Reading an antibody interface on a bacterial HIT domain protein

The starting design is an antibody Fv, a paired heavy and light variable domain, modelled against a largely loop-built patch of a bacterial HIT domain-containing protein. Structures and outcomes here are all computed rather than measured, with every effect resting on how a prediction rates the interface.

Target: MDCLFCKIVAKDIPSQTIVETDHVIVIPDIAPKAKVHVLAIPKQHLVTFTDFTDDTKSIMGELTMAVKQAVQQLGIAESGYKVIVNNGRDGGQAVPHLHMHVLGGERVKGVT

Starting design: VH: EVQLVESGGGLVKPGGSLKLSCAASGFTFKDYYMSWVRQTPEKRLEWVAMISGKGDKTYYPDSVKGRFTISRDNAKNTLYLQMSSLRSEDTAMYYCARLDYVGVAAYWGQGTLVTVSA VL: DIQMTQSPASQSASLGESVTITCLASQTVDRILAWYQQKPGKSPQLLIYAAKRLADGVPSRFSGSGSGTKFSFKISSLQAEDFVSYYCQQSFSTPFTFGGGTKLEIK

The two are predicted to dock like this:
Amino acid sequence: MDCLFCKIVAKDIPSQTIVETDHVIVIPDIAPKAKVHVLAIPKQHLVTFTDFTDDTKSIMGELTMAVKQAVQQLGIAESGYKVIVNNGRDGGQAVPHLHMHVLGGERVKGVT
Amino acid sequence: EVQLVESGGGLVKPGGSLKLSCAASGFTFKDYYMSWVRQTPEKRLEWVAMISGKGDKTYYPDSVKGRFTISRDNAKNTLYLQMSSLRSEDTAMYYCARLDYVGVAAYWGQGTLVTVSA
Amino acid sequence: DIQMTQSPASQSASLGESVTITCLASQTVDRILAWYQQKPGKSPQLLIYAAKRLADGVPSRFSGSGSGTKFSFKISSLQAEDFVSYYCQQSFSTPFTFGGGTKLEIK
Repeated sequence: MDCLFCKIVAKDIPSQTIVETDHVIVIPDIAPKAKVHVLAIPKQHLVTFTDFTDDTKSIMGELTMAVKQAVQQLGIAESGYKVIVNNGRDGGQAVPHLHMHVLGGERVKGVT
Repeated sequence: EVQLVESGGGLVKPGGSLKLSCAASGFTFKDYYMSWVRQTPEKRLEWVAMISGKGDKTYYPDSVKGRFTISRDNAKNTLYLQMSSLRSEDTAMYYCARLDYVGVAAYWGQGTLVTVSA
Repeated sequence: DIQMTQSPASQSASLGESVTITCLASQTVDRILAWYQQKPGKSPQLLIYAAKRLADGVPSRFSGSGSGTKFSFKISSLQAEDFVSYYCQQSFSTPFTFGGGTKLEIK
């Protein structure tokens, strides 16, 4: 199982680390769709929202708090940002590891 | 402006030691993996060390493992390479690099020359 | 270790021509492949990352393609300043390895 995001979490593939908590890492998207485009990624390998259980549901709170820290550090907390989670093929999920896109720094248009 | 300035290169005899420094500015140093890359007289590029932003993970190729130690001081925005048991094949220009975009070296210093000869 | 075999080692070409440089990886590197330019006496400079994405400020005559084990780097409409050296590098798996380089010479 070669998950790109699991390799980044393990620090086997380098990435700029904007925020790192015990459970979440926030990194730049390599193909940004906005002036600011980052990914909030849980360290635990979950694929989509349907993989959450009662034991893992707190990870959404951890993701939310990491996004809060990231948008404050990136200077887009006041101007605003869009958060997108793509689930599965029809949702446009390119990497099968749950991740939140955070887009801002300009008016975000055309993101599907 | 991102700047990386290496220092500490020079002439050293085989078996000797040398410590390289790289002063970083113009970016949030602690957020980035950093690397040392060397270029031999034959113009081959060789990755020789990598360190995570926190400094909690380091990586070396077998050619230098056990002889080279990468480290960083995030309070001083400085990257280091401690080299020991130097050999003639370690003669190279040593570059400090900031790693972006899944490990690509987007920014390089100008290099510092290390010459190992009897 | 993943070996990167870069070809050709040298290439002659004329202004305005196009050239293609190839890198082969001994194992898959997904799309985690970069291309660097190095002018004489200077450090390498990033041109292409993630196999096909242009670094900021890089002219559109440079392009990259490929995934897995085979990658191509192309320069269209060669300019005088393009006759320098080029290297590929994988950063998918440590140790990160470079191709042997290609020196591009004016004919």

Numbering runs sequentially along each chain, and residues marked heavy or light belong to the antibody. The target's Pro14 sits among heavy Tyr33, Met50 and Leu99 and light Phe96, while heavy Val102 and Gly103 hydrogen-bond to it backbone to backbone. Heavy CDR-H2 gathers around target Lys11, with salt bridges from heavy Asp56 to that lysine and from heavy Lys54 to target Glu20. CDR-H1 meets target Gln16 and Thr17, and the light chain reaches target Lys7, Ile30 and Ala31. Each mutant is compared with the parent sequence, meaning the best design so far.

Heavy Gly103 makes a backbone hydrogen bond with target Pro14, and light Ser91 grazes target Ile13. Do heavy G103N and light S91A together do anything to binding?

Prediction: Yes, they weaken it greatly. No reliable bound arrangement emerges. A side chain at heavy 103 may crowd the backbone pairing, but either change could be responsible.

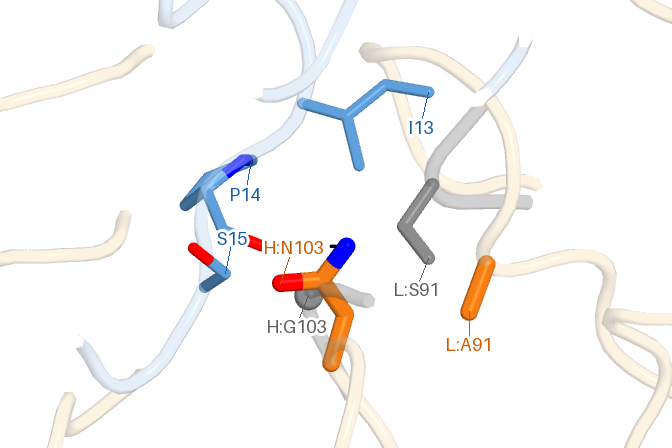
Heavy G103N and light S91A near target Ile13, Pro14 and Ser15, with old side chains gray, new ones orange and target residues blue. The close-ups each come from a single predicted structure, whose polar contacts are dashed; a bond that most other predictions lack is treated as absent in the text.

Light Ala50, in CDR-L2, only brushes target Ile30. For binding, is light A50H one to keep or toss?

Prediction: Toss; binding worsens sharply. The antibody no longer finds a convincing position on the target. Perhaps the spot has room for a methyl group but not a polar ring.

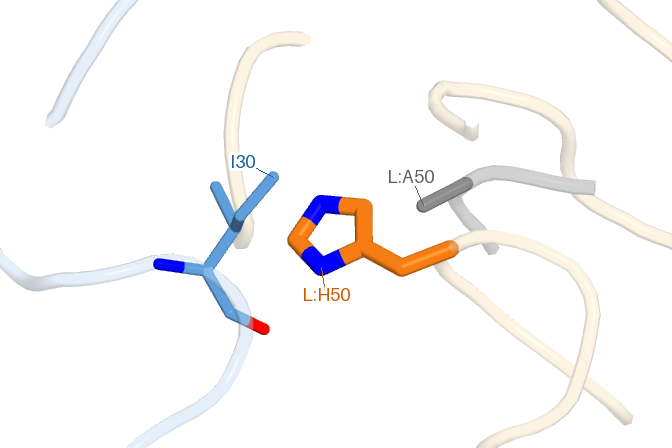
Light A50H beside target Ile30.

Heavy Tyr59 lies against target Lys11 and hydrogen-bonds to both its backbone and target Asp12. Does heavy Y59W hurt binding?

Prediction: Yes, badly. The modelled complex becomes too uncertain to read. Tryptophan is still aromatic, but it is bulkier and lacks the hydroxyl that probably makes those hydrogen bonds.

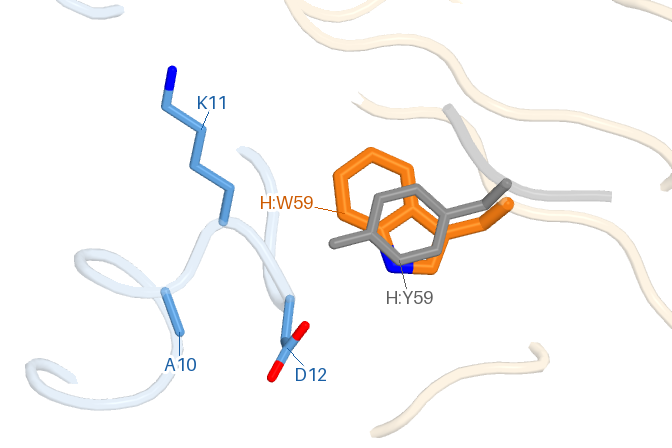
Heavy Y59W with target Ala10, Lys11 and Asp12.

Light Phe92, in CDR-L3, rests on target Lys7. Is binding worse or better with light F92W?

Prediction: Better, and this mutant becomes the parent sequence. The tryptophan covers target Asp2, Leu4, Lys7 and Ile13, and the position gains a hydrogen bond with Lys7 involving backbone. The larger ring seems to span surface that phenylalanine leaves uncovered.

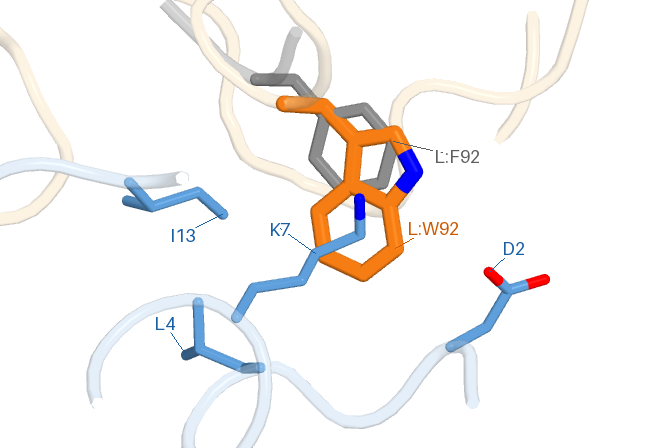
Light F92W with target Asp2, Leu4, Lys7 and Ile13.

Heavy Leu99, in CDR-H3, presses against target Pro14. Does heavy L99V make any difference to binding?

Prediction: Yes, it weakens it, so leucine stays. Valine still meets Pro14. Heavy Tyr33 gains contact with target Ser15 and heavy Val102 with target Ile30, but heavy Tyr59 loses its hydrogen bond to target Asp12. The shorter side chain may let the surrounding loops settle less favorably.

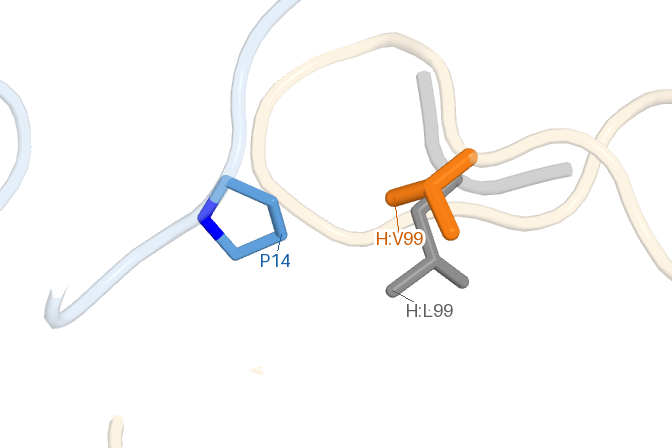
Heavy L99V beside target Pro14.

Light Trp92 now spreads across target Asp2, Leu4, Lys7 and Ile13. Keep or toss light W92D, as far as binding goes?

Prediction: Toss; binding falls steeply. No dependable complex is modelled. Aspartate might pair with Lys7, but it gives up the broad ring and brings negative charge near Asp2 and two hydrophobic residues, which likely costs more.

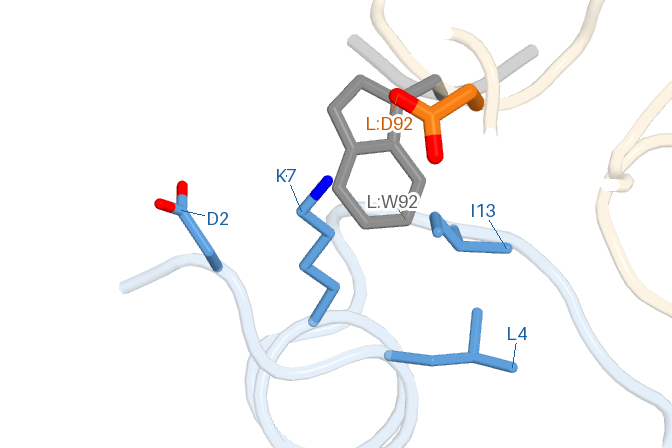
Light W92D with target Asp2, Leu4, Lys7 and Ile13.

Heavy Tyr32 both leans on and hydrogen-bonds to target Gln16. Does heavy Y32S harm binding?

Prediction: Yes, severely. Serine makes no lasting contact with the target. Also lost are heavy Asp31's backbone bond to target Thr17, heavy Tyr33's packing on target Lys11 and heavy Lys54's salt bridge to target Glu20. The tyrosine apparently steadies this whole side of the interface.

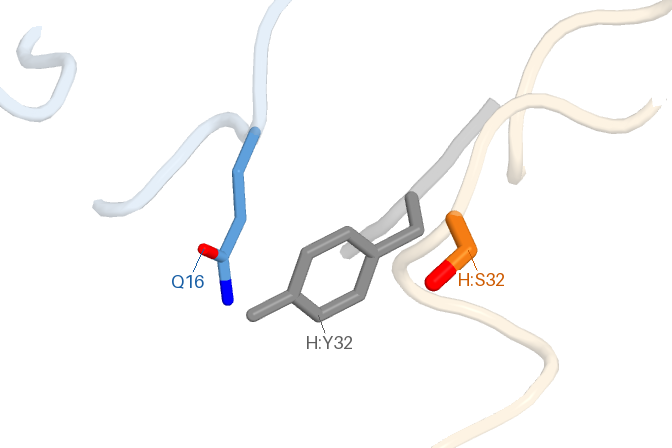
Heavy Y32S beside target Gln16.

Heavy Ser52 makes only glancing contact with target Lys11. Is binding worse or better with heavy S52R?

Prediction: Much worse. The mutant has no trustworthy placement on the target. A long, positive side chain probably fits poorly beside a lysine already hemmed in by antibody residues.

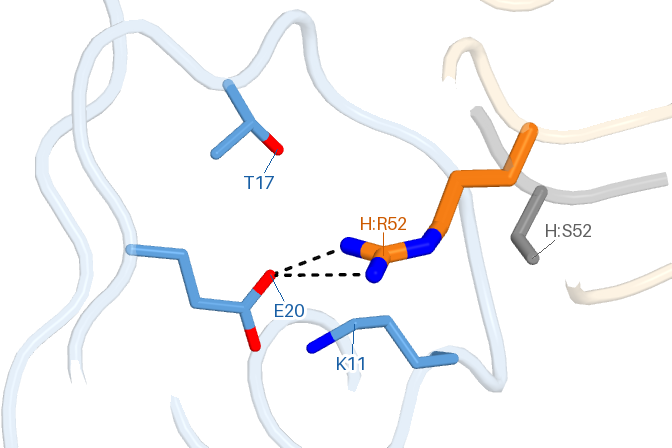
Heavy S52R with target Lys11, Thr17 and Glu20.

Heavy Tyr101, in CDR-H3, packs against target Pro28 and Ile30. Does heavy Y101S do anything to binding?

Prediction: Yes, it strengthens it, and the parent sequence now carries Ser101. Serine only skims target Pro14, Ser15, Pro28 and Ile30, so the contacts do not explain the gain. Possibly the loop sits more comfortably without the ring.

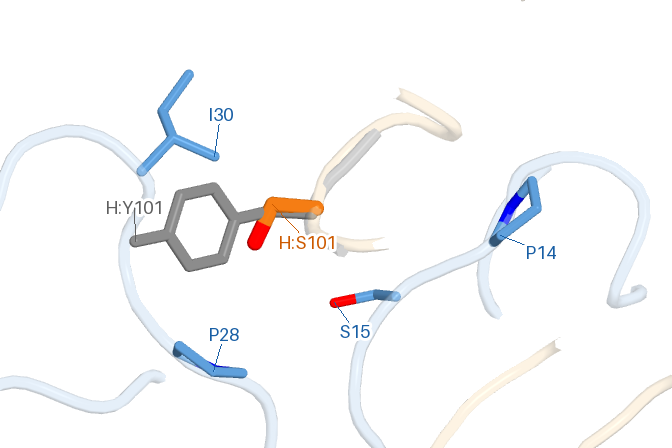
Heavy Y101S with target Pro14, Ser15, Pro28 and Ile30.

Heavy Tyr32 holds target Gln16, while light Trp92 covers target Asp2, Leu4, Lys7 and Ile13. Is the pair heavy Y32V and light W92V one to keep or toss for binding?

Prediction: Toss; binding is far poorer. The bound arrangement is left unresolved. Valine probably lacks the reach of either ring, though the blame cannot be divided between the two changes.

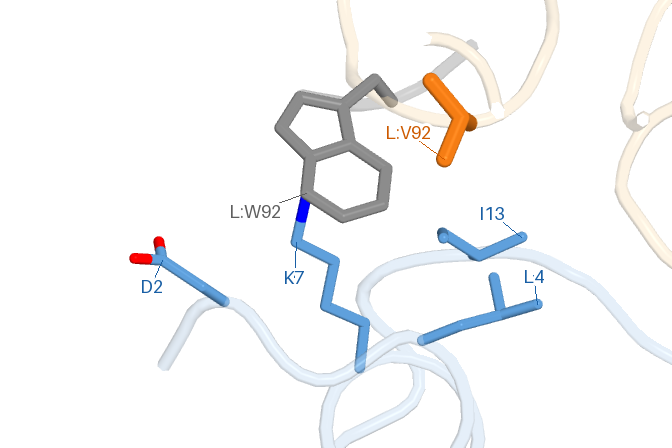
Light W92V with target Asp2, Leu4, Lys7 and Ile13.

Heavy Asp31 pairs its backbone with that of target Thr17, next to heavy Tyr32 on target Gln16. Do heavy D31S and Y32Q hurt binding?

Prediction: Yes, a great deal. Ser31 just brushes target Ser15, Gln16 and Thr17, Gln32 hardly reaches Gln16, and heavy Gly103 loses its backbone bond to target Pro14. Losing the tyrosine is a plausible cause, given Y32S, but D31S may contribute.

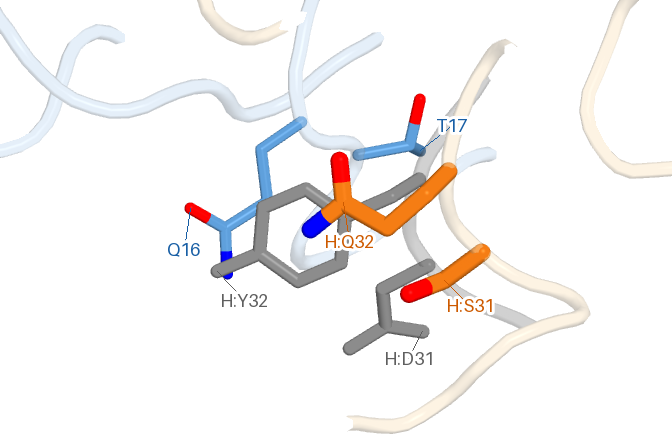
Heavy D31S and Y32Q with target Gln16 and Thr17.

Heavy Ser52 grazes target Lys11, and light Trp92 lies over the patch around target Lys7. Is binding worse or better with heavy S52N and light W92F?

Prediction: Far worse. Phe92 retains only Lys7, and Asn52 still just grazes Lys11. Heavy Val102 picks up target Ile30, but heavy Asp56 loses its salt bridge to Lys11, heavy Lys57 its packing there, and heavy Tyr59 its bond to target Asp12. Undoing the earlier tryptophan gain likely explains part of this, and asparagine may also disturb CDR-H2.

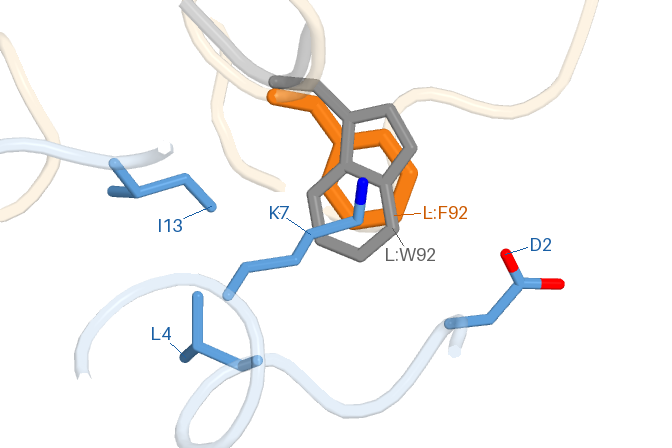
Light W92F with target Asp2, Leu4, Lys7 and Ile13.

Light Ile32, in CDR-L1, has only slight contact with target Leu4. Does light I32S affect binding at all?

Prediction: Yes, it weakens it markedly. No credible docking remains. So faint a contact hardly accounts for this, but isoleucine may support neighboring loops or help shield Leu4 from water.

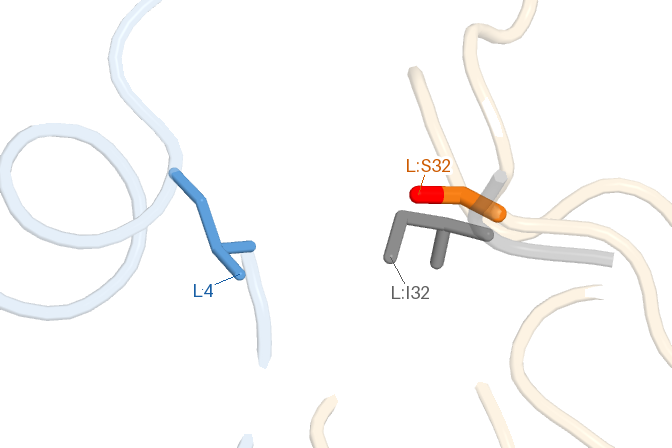
Light I32S, laid onto the parent sequence's pose, beside target Leu4.

Heavy Leu99 sits against target Pro14, and light Ser91 is at the edge of target Ile13. Binding-wise, keep or toss heavy L99K with light S91K?

Prediction: Toss; binding drops sharply. The complex cannot be placed with confidence. Both changes put charge beside nonpolar target residues, and either might be enough to disrupt the fit.

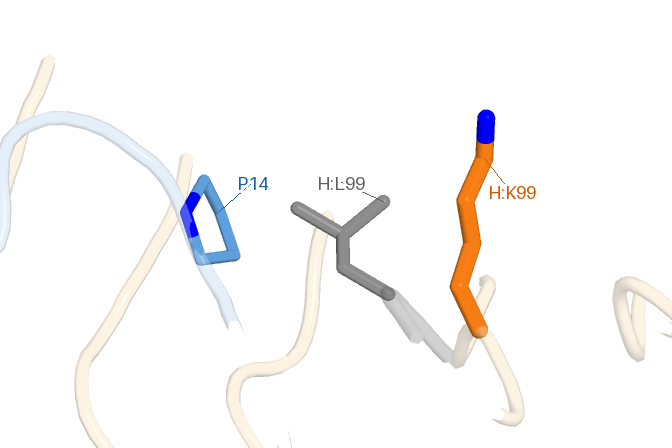
Heavy L99K, laid onto the parent sequence's pose, beside target Pro14.

Heavy Ser101 skims target Pro14, Ser15, Pro28 and Ile30. Does heavy S101G hurt binding?

Prediction: Yes, it does, and serine stays. Glycine loses the faint contact with Pro28, while heavy Val102 gains packing on Ile30. Serine may be a useful middle ground, less bulky than tyrosine and less flexible than glycine.

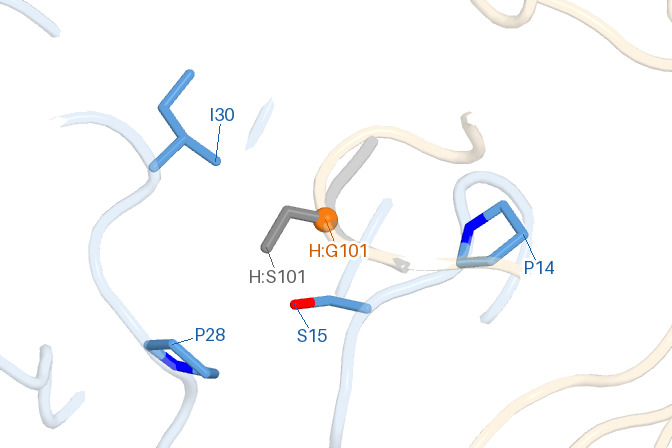
Heavy S101G with target Pro14, Ser15, Pro28 and Ile30.

Heavy Ser52 lightly meets target Lys11, and heavy Val104 has no consistent target contact. Is binding worse or better with heavy S52T and V104A?

Prediction: Better, and both changes enter the parent sequence. Thr52 packs on Lys11, while Ala104 stays off the target. Heavy Tyr33 gains a hydrogen bond to the Lys11 backbone and heavy Val102 packs on target Ile13, although heavy Asp56 loses its salt bridge. Threonine's extra methyl may fill a small gap, but V104A could equally help by adjusting CDR-H3.

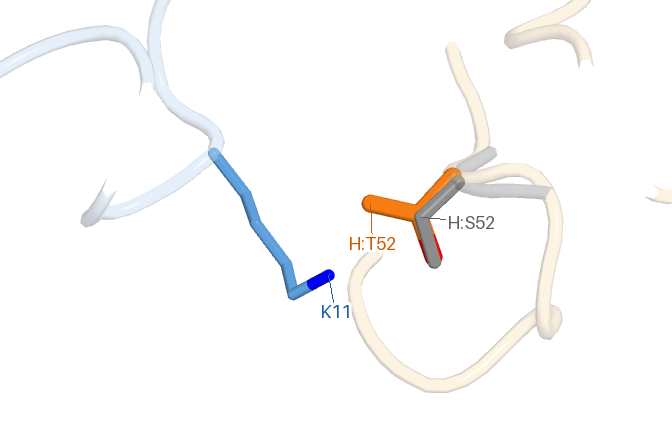
Heavy S52T beside target Lys11.

This mutant is the best design overall. It carries heavy S52T, Y101S and V104A with light F92W, has a confidently modelled interface, and is predicted to bind far better than the start.

Final design: VH: EVQLVESGGGLVKPGGSLKLSCAASGFTFKDYYMSWVRQTPEKRLEWVAMITGKGDKTYYPDSVKGRFTISRDNAKNTLYLQMSSLRSEDTAMYYCARLDSVGAAAYWGQGTLVTVSA VL: DIQMTQSPASQSASLGESVTITCLASQTVDRILAWYQQKPGKSPQLLIYAAKRLADGVPSRFSGSGSGTKFSFKISSLQAEDFVSYYCQQSWSTPFTFGGGTKLEIK

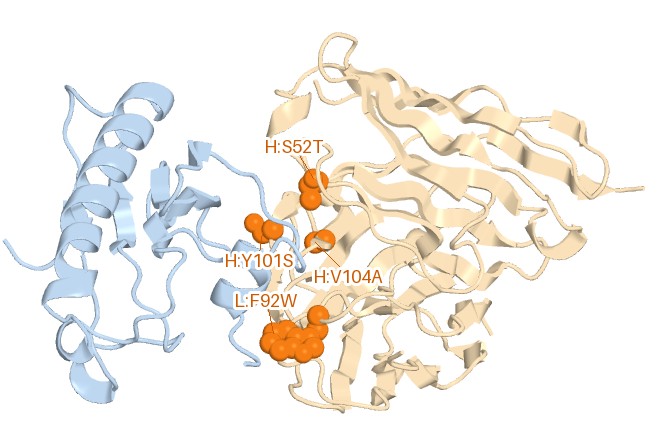
The whole final complex, with the target pale blue, the antibody pale orange and side chains that differ from the start as orange spheres.

The predictions favor a binder that wraps the target's loop from Lys11 to Thr17. Around target Pro14, they favor nonpolar packing, with leucine over valine at heavy 99, and the backbone hydrogen bonds of heavy Val102 and Gly103. Tyrosines at heavy 32 and 59 serve target Gln16 and the Lys11 and Asp12 pair. The patch around target Leu4, Lys7 and Ile13 prefers a broad tryptophan at light 92, with isoleucine retained at light 32.

Elsewhere the predictions favor compact side chains: serine at heavy 101 and alanine at light 50 near target Ile30, and serine or threonine at heavy 52, the latter tested only alongside heavy Ala104. They argue against shrinking the rings at heavy 32 and light 92, enlarging the one at heavy 59, or introducing charge beside target Lys11, Ile13 and Pro14. Even a residue that scarcely meets the target can be costly to replace.